# Mutations in a nanobody designed against a uracil-DNA glycosylase-like protein

The target is a uracil-DNA glycosylase-like domain-containing protein from Sphingomonadaceae.

Target sequence: MTSIPNTTFADRVIDFYNSFEKFAWTDGELALVSPVGNERRQAAFEKFCHKFYHDNNDRVFCLGINPSRVRNSSTGVPYTDGFALENTCEIQNDFSKSRELSSIFFNKAVEHFGGAEEFYKSFYPGAVFPLSILSSKKYCNYYDSNVPEKVREMIPEMLQEQCKIGSNRRLIIIGSGDNAKHLGRLNDELGLFDWVEILEHPRYIMQYKSKDLETYLEKYVGVFKKAVGV

Starting nanobody, numbered sequentially: QVQLQESGGGLVQAGGSLRLSCAASGRTDSINAMGWFRQAPGKEREFVAAVGGLFGSTYNADSVKGRFTISRDNAKNTVSLQMNSLKPEDTAVYYCAAGKALARTEKRYDYWGQGTQVTVSS

A model of the two together, with the target as the first chain:
């Protein structure tokens, strides 16, 4: 029988994101913005974590790039718009129900895998850089050349801290281009993951591969099943 | 621009303990990681442990996990390595290193101390 410790996976996720208050800042042309940085998004994020992460199981990490531009419609939950939060996650909320492309695809994959409860007991979606980046008021990926090197210098320690939430050392890289290149190199230097798979980013699939959507959904679910199997 | 000075090395019996220290001086504002590497005779230099400047995160090599503890003193710009349950295979020159970001590869560290000898007798 597994006992529940004083600190759960949910508590560690919440603590990790709360630690970003000291890093969520603006310095001239650069802004780093927490995806959970107001009361409304924080409340939704905590409710999600307590519903799905209320245990001490280690999980497969699914790491995307960094959060998109934070908007009033943002829920703070990775890959989860207000519609998916209500319908896939069954969490009542007052966020916009407009559909975001990455959320559409990712949550269809969650549903095809077996639904949110089955998915989130084994998987932790996050990001290599867990803050939204604005450089000269433009949204940037952490690997973009106009992002100052000091931002990328934070990543090794942030990734190490994220893994302490409860990594089982299995990684699914979300984004087969530059994210896979940079995260792969980071892992060579840090040795945090022993098993690695790469999937195309949901936005790429929805924008460029919509005629093959079922093929990519099957690929996602197949990799999810492989990650939890021996 | 950054000088690192190790101290605390010496001779110790197997099963014993030592505490290494490393003081950083100079322009330390660009240092976000400090750590320890070691080199045994006839072997390549290997990673031991590091601590980050952003969260105080620590990372230990598997060979020393559970026996060695790295810590940082923010007020003194020092890093320490508490080495417990020492074994003869821990015998090496221990080097302090400093760099811009946490890593286990020596090429990511820009500044190095001269090293301090640790000898563990059987």
């Amino acid at each position: 029988m597994t006992s529940i410790p004083n600190t759960t996976f949910a508590d560690r996720v919440i603590d990790f994101y709360n630690s970003f208050e000291k890093f969520a800042w603006t310095d001239g042309e650069l802004a780093l913005v927490s995806p959970v940085g107001n009361e409304r998004r924080q409340a939704a994020f905590e409710k999600f974590c307590h519903k799905f992460y209320h245990d001490n199981n280690d999980r497969v990490f699914c790491l995307g790039i960094n959060p998109s531009r934070v908007r009033n419609s943002s829920t703070g939950v990775p890959y989860t718009d207000g519609f998916a939060l209500e319908n896939t996650c069954e969490i009542q909320n007052d966020f916009s129900k407009s559909r975001e492309l990455s959320s559409i695809f990712f949550n269809k994959a969650v549903e095809h895998f077996g639904g949110a409860e089955e998915f989130y007991k084994s998987f932790y979606p996050g990001a290599v850089f867990p803050l939204s980046i604005l450089s000269s008021k433009k949204y940037c990926n952490y690997y973009d050349s106009n992002v100052p090197e000091k931002v990328r210098e934070m990543i090794p320690e942030m990734l190490q801290e994220q893994c302490k939430i409860g990594s089982n050392r299995r990684l699914i890289i979300i984004g087969s281009g530059d994210n896979a290149k940079h995260l792969g190199r980071l892992n060579d230097e840090l040795g945090l993951f022993d098993w690695v798979e790469i999937l195309e980013h949901p936005r790429y699939i929805m924008q460029y591969k919509s005629k093959d959507l079922e093929t990519y959904l099957e690929k996602y679910v197949g990799v999810f099943k492989k990650a939890v199997g021996v | 621009q950054v000088q690192l000075q190790e101290s605390g090395g010496g001779l110790v019996q197997a099963g014993g303990s030592l505490r290494l220290s490393c003081a950083a001086s100079g322009r330390t504002d660009s240092i976000n990681a400090m750590g320890w590497f070691r080199q045994a005779p006839g072997k390549e230099r290997e990673f031991v442990a590091a601590v980050g400047g952003l969260f105080g995160s620590t990372y230990n090599a598997d060979s020393v996990k559970g026996r060695f503890t790295i810590s940082r003193d923010n007020a003194k710009n020092t890093v320490s390595l508490q080495m417990n349950s020492l074994k003869p295979e821990d015998t090496a020159v221990y080097y302090c290193a400093a760099g811009k970001a946490l890593a286990r590869t020596e090429k990511r560290y820009d500044y190095w101390g001269q090293g301090t000898q640790v000898t563990v007798s059987s």

All structures and binding effects are computed estimates that await experimental testing.

## Round 1: L54K

With L54K in CDR2, predicted affinity decreases sharply. The binder's L54 rests against target F23, M154 and E157, while its backbone hydrogen-bonds to K22 and E157. The lysine variant cannot be placed reliably, possibly because a charge suits the nonpolar F23 and M154 poorly.

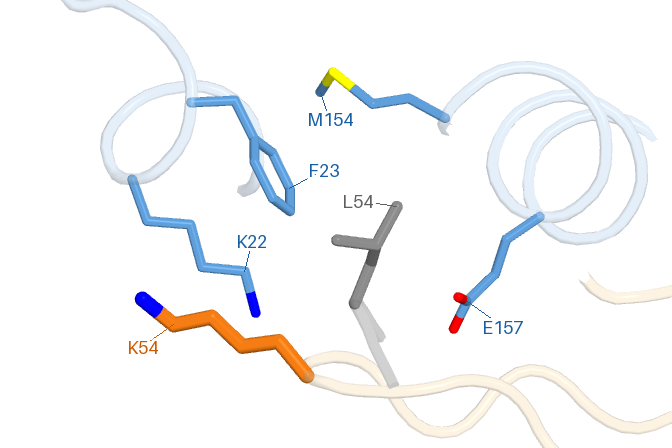
L54K overlaid on the earlier pose near K22, F23, M154 and E157, with the old side chain gray, the new one orange and target residues blue. Each close-up shows one of several predicted models, with close polar atoms joined by dashes; only those that persist from model to model count as bonds in the text.

## Round 2: F55Y

The CDR2 mutation F55Y is predicted to destabilize the complex. The phenylalanine lies against target K22, F23, E157, M158 and E161. Tyrosine adds only a hydroxyl, yet the binding position becomes uncertain, suggesting that this site accommodates extra length or polarity poorly.

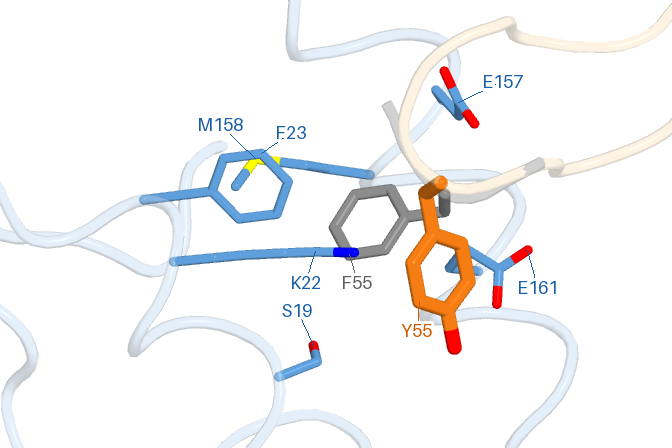
F55Y overlaid on the earlier pose, with target S19, K22, F23, E157, M158 and E161.

## Round 3: Y59H

Y59H, also in CDR2, leaves predicted affinity essentially unchanged. Tyrosine contacts target Q160 and L190 and hydrogen-bonds to the L190 backbone. Histidine keeps that bond and the Q160 contact, trading nonpolar contact with L190 for a hydrogen bond to Q160. These effects may cancel, and Y59 is retained.

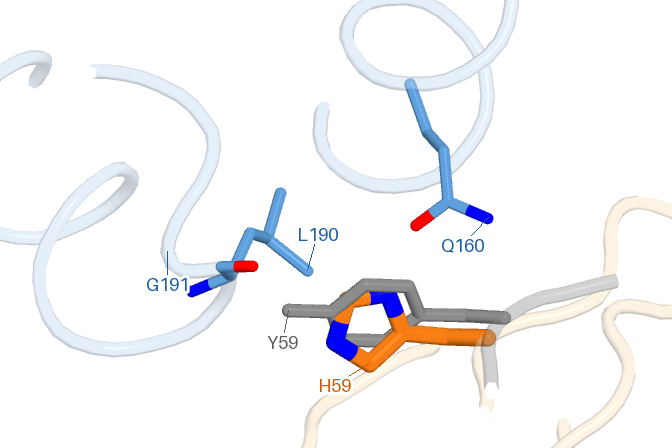
Y59H beside target Q160, L190 and G191.

## Round 4: G52V

G52V is far inferior by the computed score. This CDR2 glycine only grazes target E157, and with valine no dependable arrangement emerges. Direct contacts explain little, but a branched side chain may distort the adjoining binder residues 53 to 57, whose backbone hydrogen-bonds to E157.

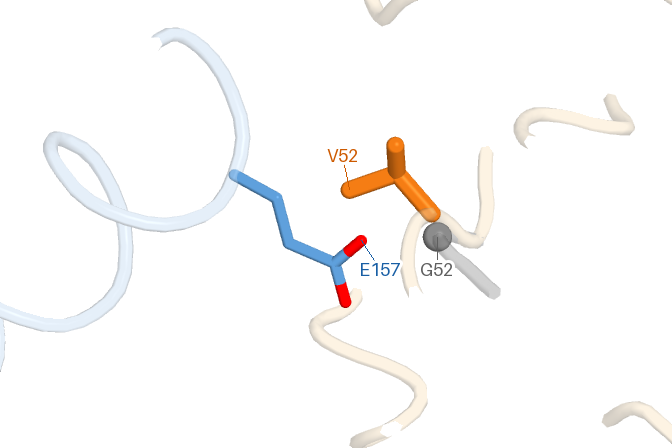
G52V overlaid on the earlier pose near target E157.

## Round 5: S57Y

Predicted affinity decreases steeply with S57Y in CDR2. Serine sits against target E157 and E161 and hydrogen-bonds to both. The tyrosine variant has no well-defined binding mode; its hydroxyl, at the end of a bulky ring, probably cannot reproduce those close interactions.

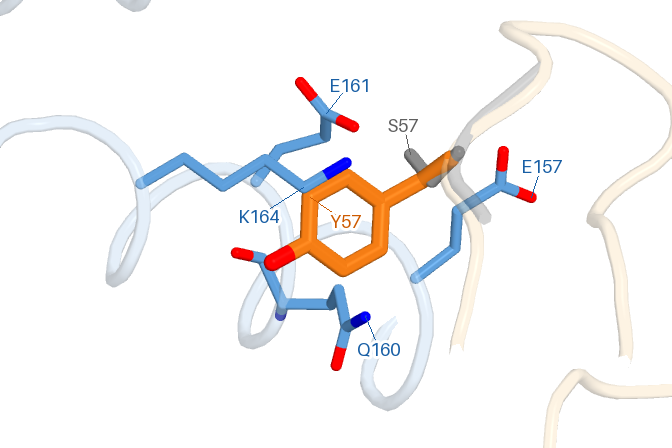
S57Y overlaid on the earlier pose, with target E157, Q160, E161 and K164.

## Round 6: T105S

In CDR3, T105S has little effect on the predicted stability of the complex. Threonine makes marginal contact with target E189, and serine has no persistent partner. The missing methyl group apparently contributes little, and T105 stays.

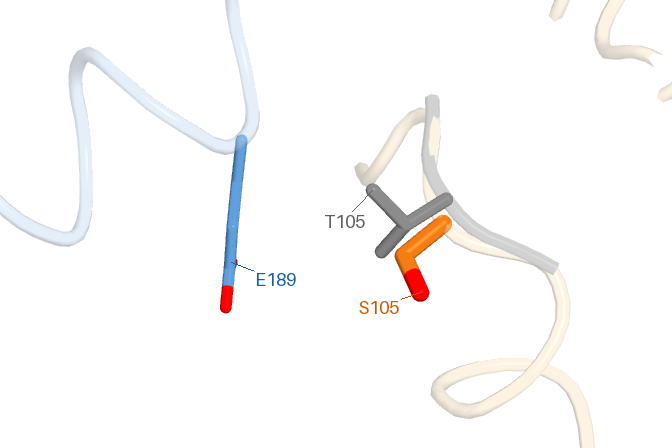
T105S near target E189.

## Round 7: R104L

The CDR3 mutation R104L is about level with the best design so far by the computed score. Arginine lies along target E189 and L190 and hydrogen-bonds to the backbone of D188 and E189. Leucine loses the side-chain bonds but preserves both surface contacts and the binder's backbone bond to E189. The charge thus seems dispensable in this design, although the mutation is not adopted.

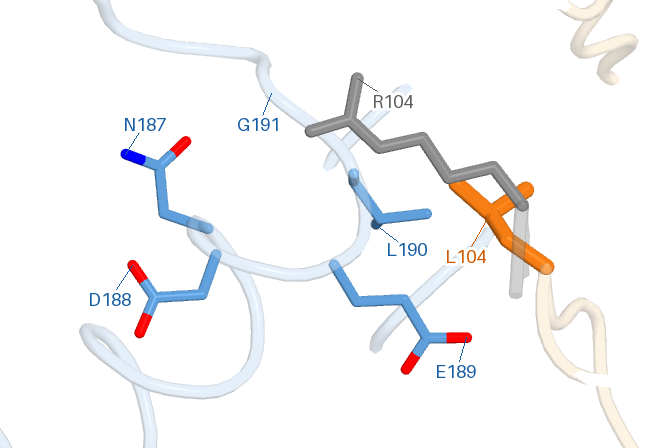
R104L beside target N187, D188, E189, L190 and G191.

## Round 8: L102F

With L102F in CDR3, predicted affinity increases greatly. Leucine only skims target P156, E157, Q160 and L190, whereas phenylalanine settles against the first three. Its broad ring probably covers this helical surface more fully.

Elsewhere, binder F55 gains contact with target F20, and binder R104 exchanges its hydrogen bond to the D188 backbone for one to the L190 backbone. Binder Y59 loses its interactions with L190. The L102F variant becomes the best design so far.

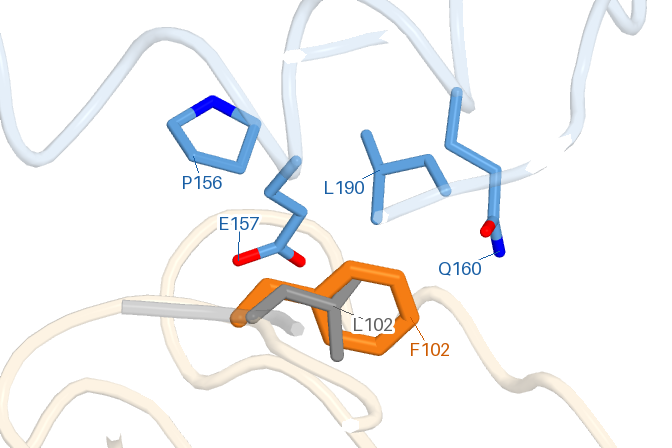
L102F with target P156, E157, Q160 and L190.

## Round 9: A103F

Adding A103F in CDR3 is predicted to stabilize the complex. Alanine has no lasting contact with the target, but phenylalanine reaches P156, L186, E189 and L190, plausibly burying a largely nonpolar patch.

The binder also gains hydrogen bonds from the F102 backbone to target Q160 and from T105 to target E189. It loses the T58 backbone bond to Q160, the F102 contact with P156 and the close fit of R104 against L190. A103F is carried forward alongside L102F.

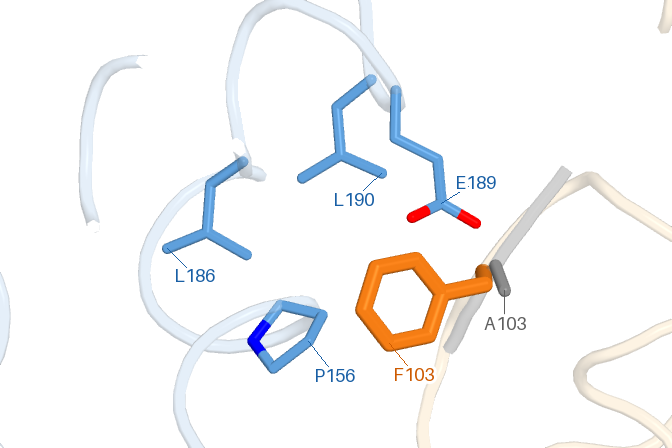
A103F with target P156, L186, E189 and L190.

## Round 10: R104N

R104N is predicted to destabilize the complex severely. In the best design so far, this CDR3 arginine hydrogen-bonds to target Q160 and the L190 backbone, whereas asparagine merely brushes E189. Binder F55 also loses contact with target F20, and F102 loses its backbone bond to Q160.

Asparagine may be too short to replace arginine's bonds and too polar to offer leucine's nonpolar contact. However, leucine was tolerated before either phenylalanine was added, so the comparison is indirect.

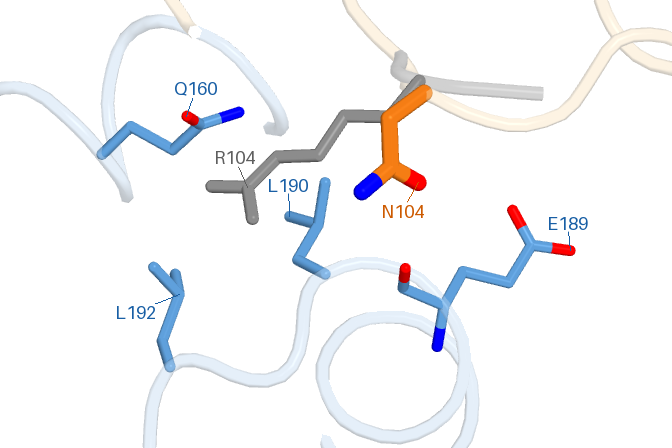
R104N with target Q160, E189, L190 and L192.

## Round 11: F103D

Predicted affinity decreases drastically when CDR3 carries F103D. The ring's contacts with target P156, L186, E189 and L190 disappear, and aspartate puts a negative charge near E189. Hydrogen bonds from binder F102 and R104 to Q160, and from T105 to E189, are also lost. Charge repulsion probably compounds the loss of nonpolar burial.

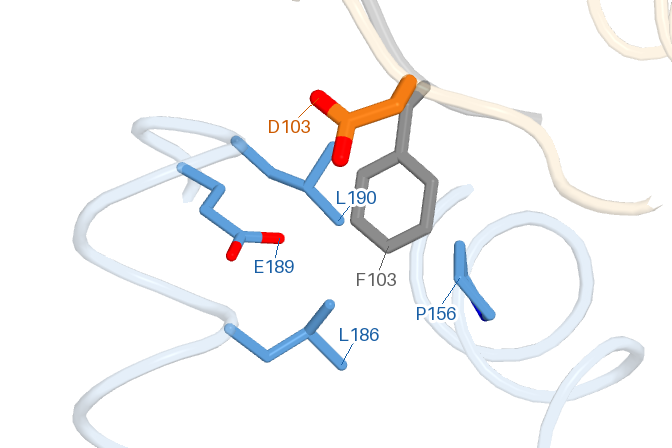
F103D with target P156, L186, E189 and L190.

## Round 12: S57V

By the computed score, S57V in CDR2 is far inferior to the best design so far. Valine has no hydroxyl to maintain serine's hydrogen bonds with target E157 and E161, and the variant's placement is unresolved. Together with S57Y, this suggests that the position needs a side chain that is both small and able to donate hydrogen bonds.

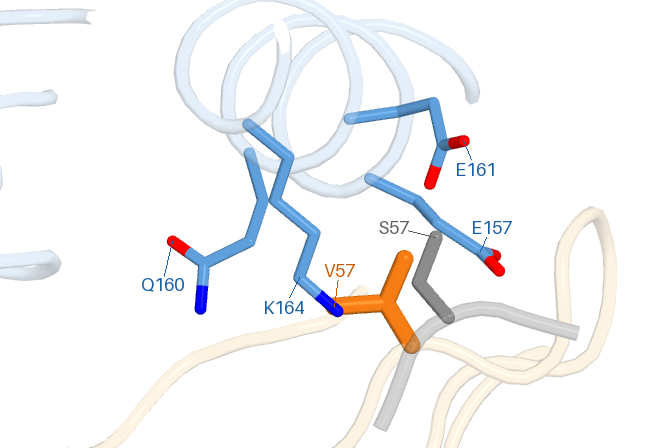
S57V overlaid on the earlier pose, with target E157, Q160, E161 and K164.

## Round 13: F55S

The CDR2 mutation F55S is predicted to destabilize the complex greatly. Phenylalanine now contacts target S19, F20, F23, E157, M158 and E161. Serine yields no trustworthy model of the interface, probably because it is too small and polar to cover this aromatic and methionine-containing surface.

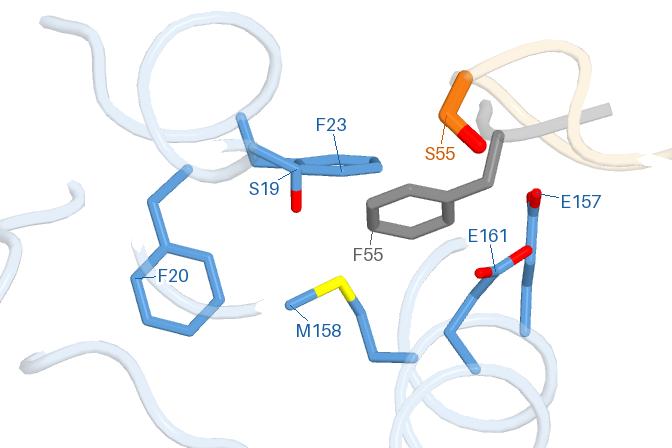
F55S overlaid on the earlier pose, with target S19, F20, F23, E157, M158 and E161.

## Round 14: F102Y

F102Y in CDR3 produces a large decrease in predicted affinity. Tyrosine still lies against target E157 and Q160, but the backbone hydrogen bond to Q160 disappears. So do the bonds from binder R104 to Q160 and from T105 to E189. The added hydroxyl may displace the loop, although the contacts do not show how.

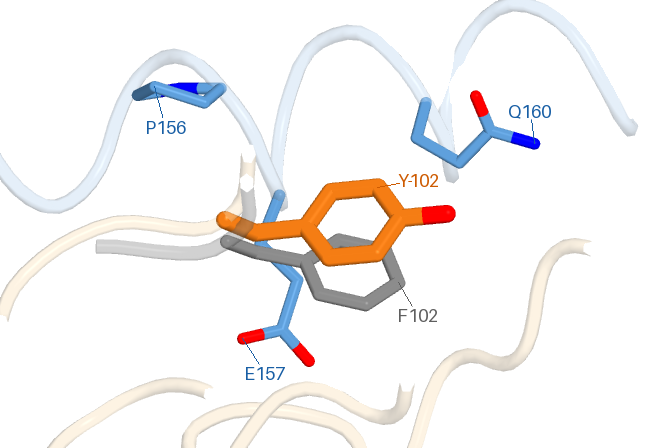
F102Y with target P156, E157 and Q160.

## Round 15: F55N

With F55N in CDR2, the design is much inferior by the computed score. The nanobody adopts a different pose, in which asparagine only grazes target V230 and makes none of phenylalanine's contacts around F20, F23 and M158. All three substitutions here add polarity, consistent with the nonpolar ring anchoring CDR2.

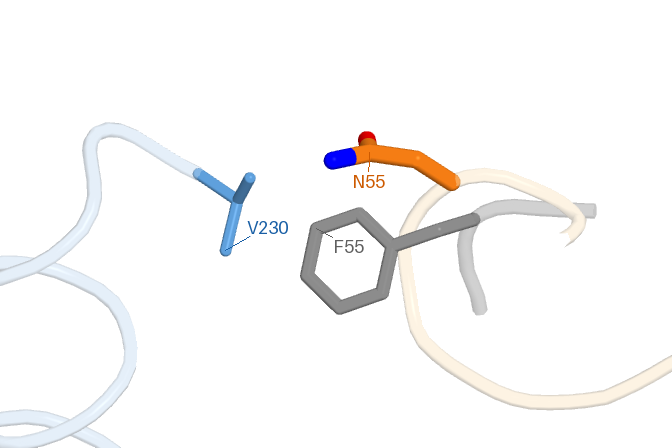
F55N near target V230, with the earlier binder overlaid on the new pose.

## Final design and interface preferences

The best design overall combines L102F and A103F. Its predicted affinity is much higher than that of the starting nanobody, and its interface is modelled with moderate confidence.

Final sequence: QVQLQESGGGLVQAGGSLRLSCAASGRTDSINAMGWFRQAPGKEREFVAAVGGLFGSTYNADSVKGRFTISRDNAKNTVSLQMNSLKPEDTAVYYCAAGKAFFRTEKRYDYWGQGTQVTVSS

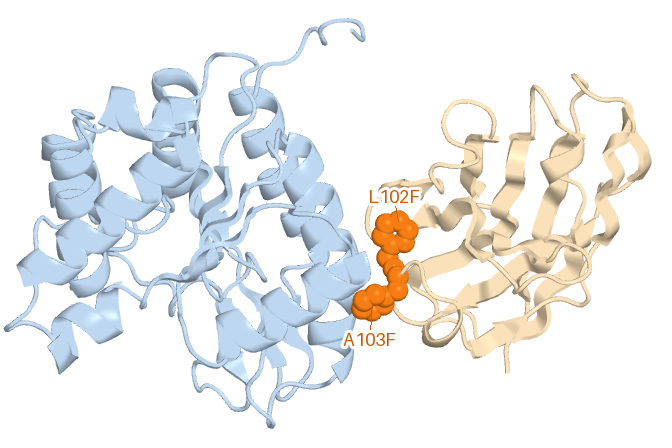
The whole final complex, with the target pale blue, the binder pale orange and side chains that differ from the start as orange spheres.

The predictions favor a binder that covers nonpolar patches on the target's helices while satisfying the polar residues beside them. In CDR2, they favor leucine at 54 against target F23 and M154, and phenylalanine at 55 against F20, F23 and M158. Glycine at 52 probably preserves the loop shape that lets the backbone engage target E157, and serine at 57 supplies a compact donor for E157 and E161.

In CDR3, phenylalanine is favored both at 102, against target E157 and Q160, and at 103, against P156, L186, E189 and L190. Alongside these rings, the long arginine at 104 reaches Q160 and the L190 backbone. Binder R108 forms a salt bridge with E189, though its contribution is untested. Positions 59 and 105 tolerate conservative changes, at least in the starting design.

The predictions disfavor branching at binder position 52, lysine at 54, polar replacements at 55, and bulky or nonpolar residues at 57. They also argue against a ring hydroxyl at 102, a short polar residue at 104, and an acidic side chain at 103 facing target E189.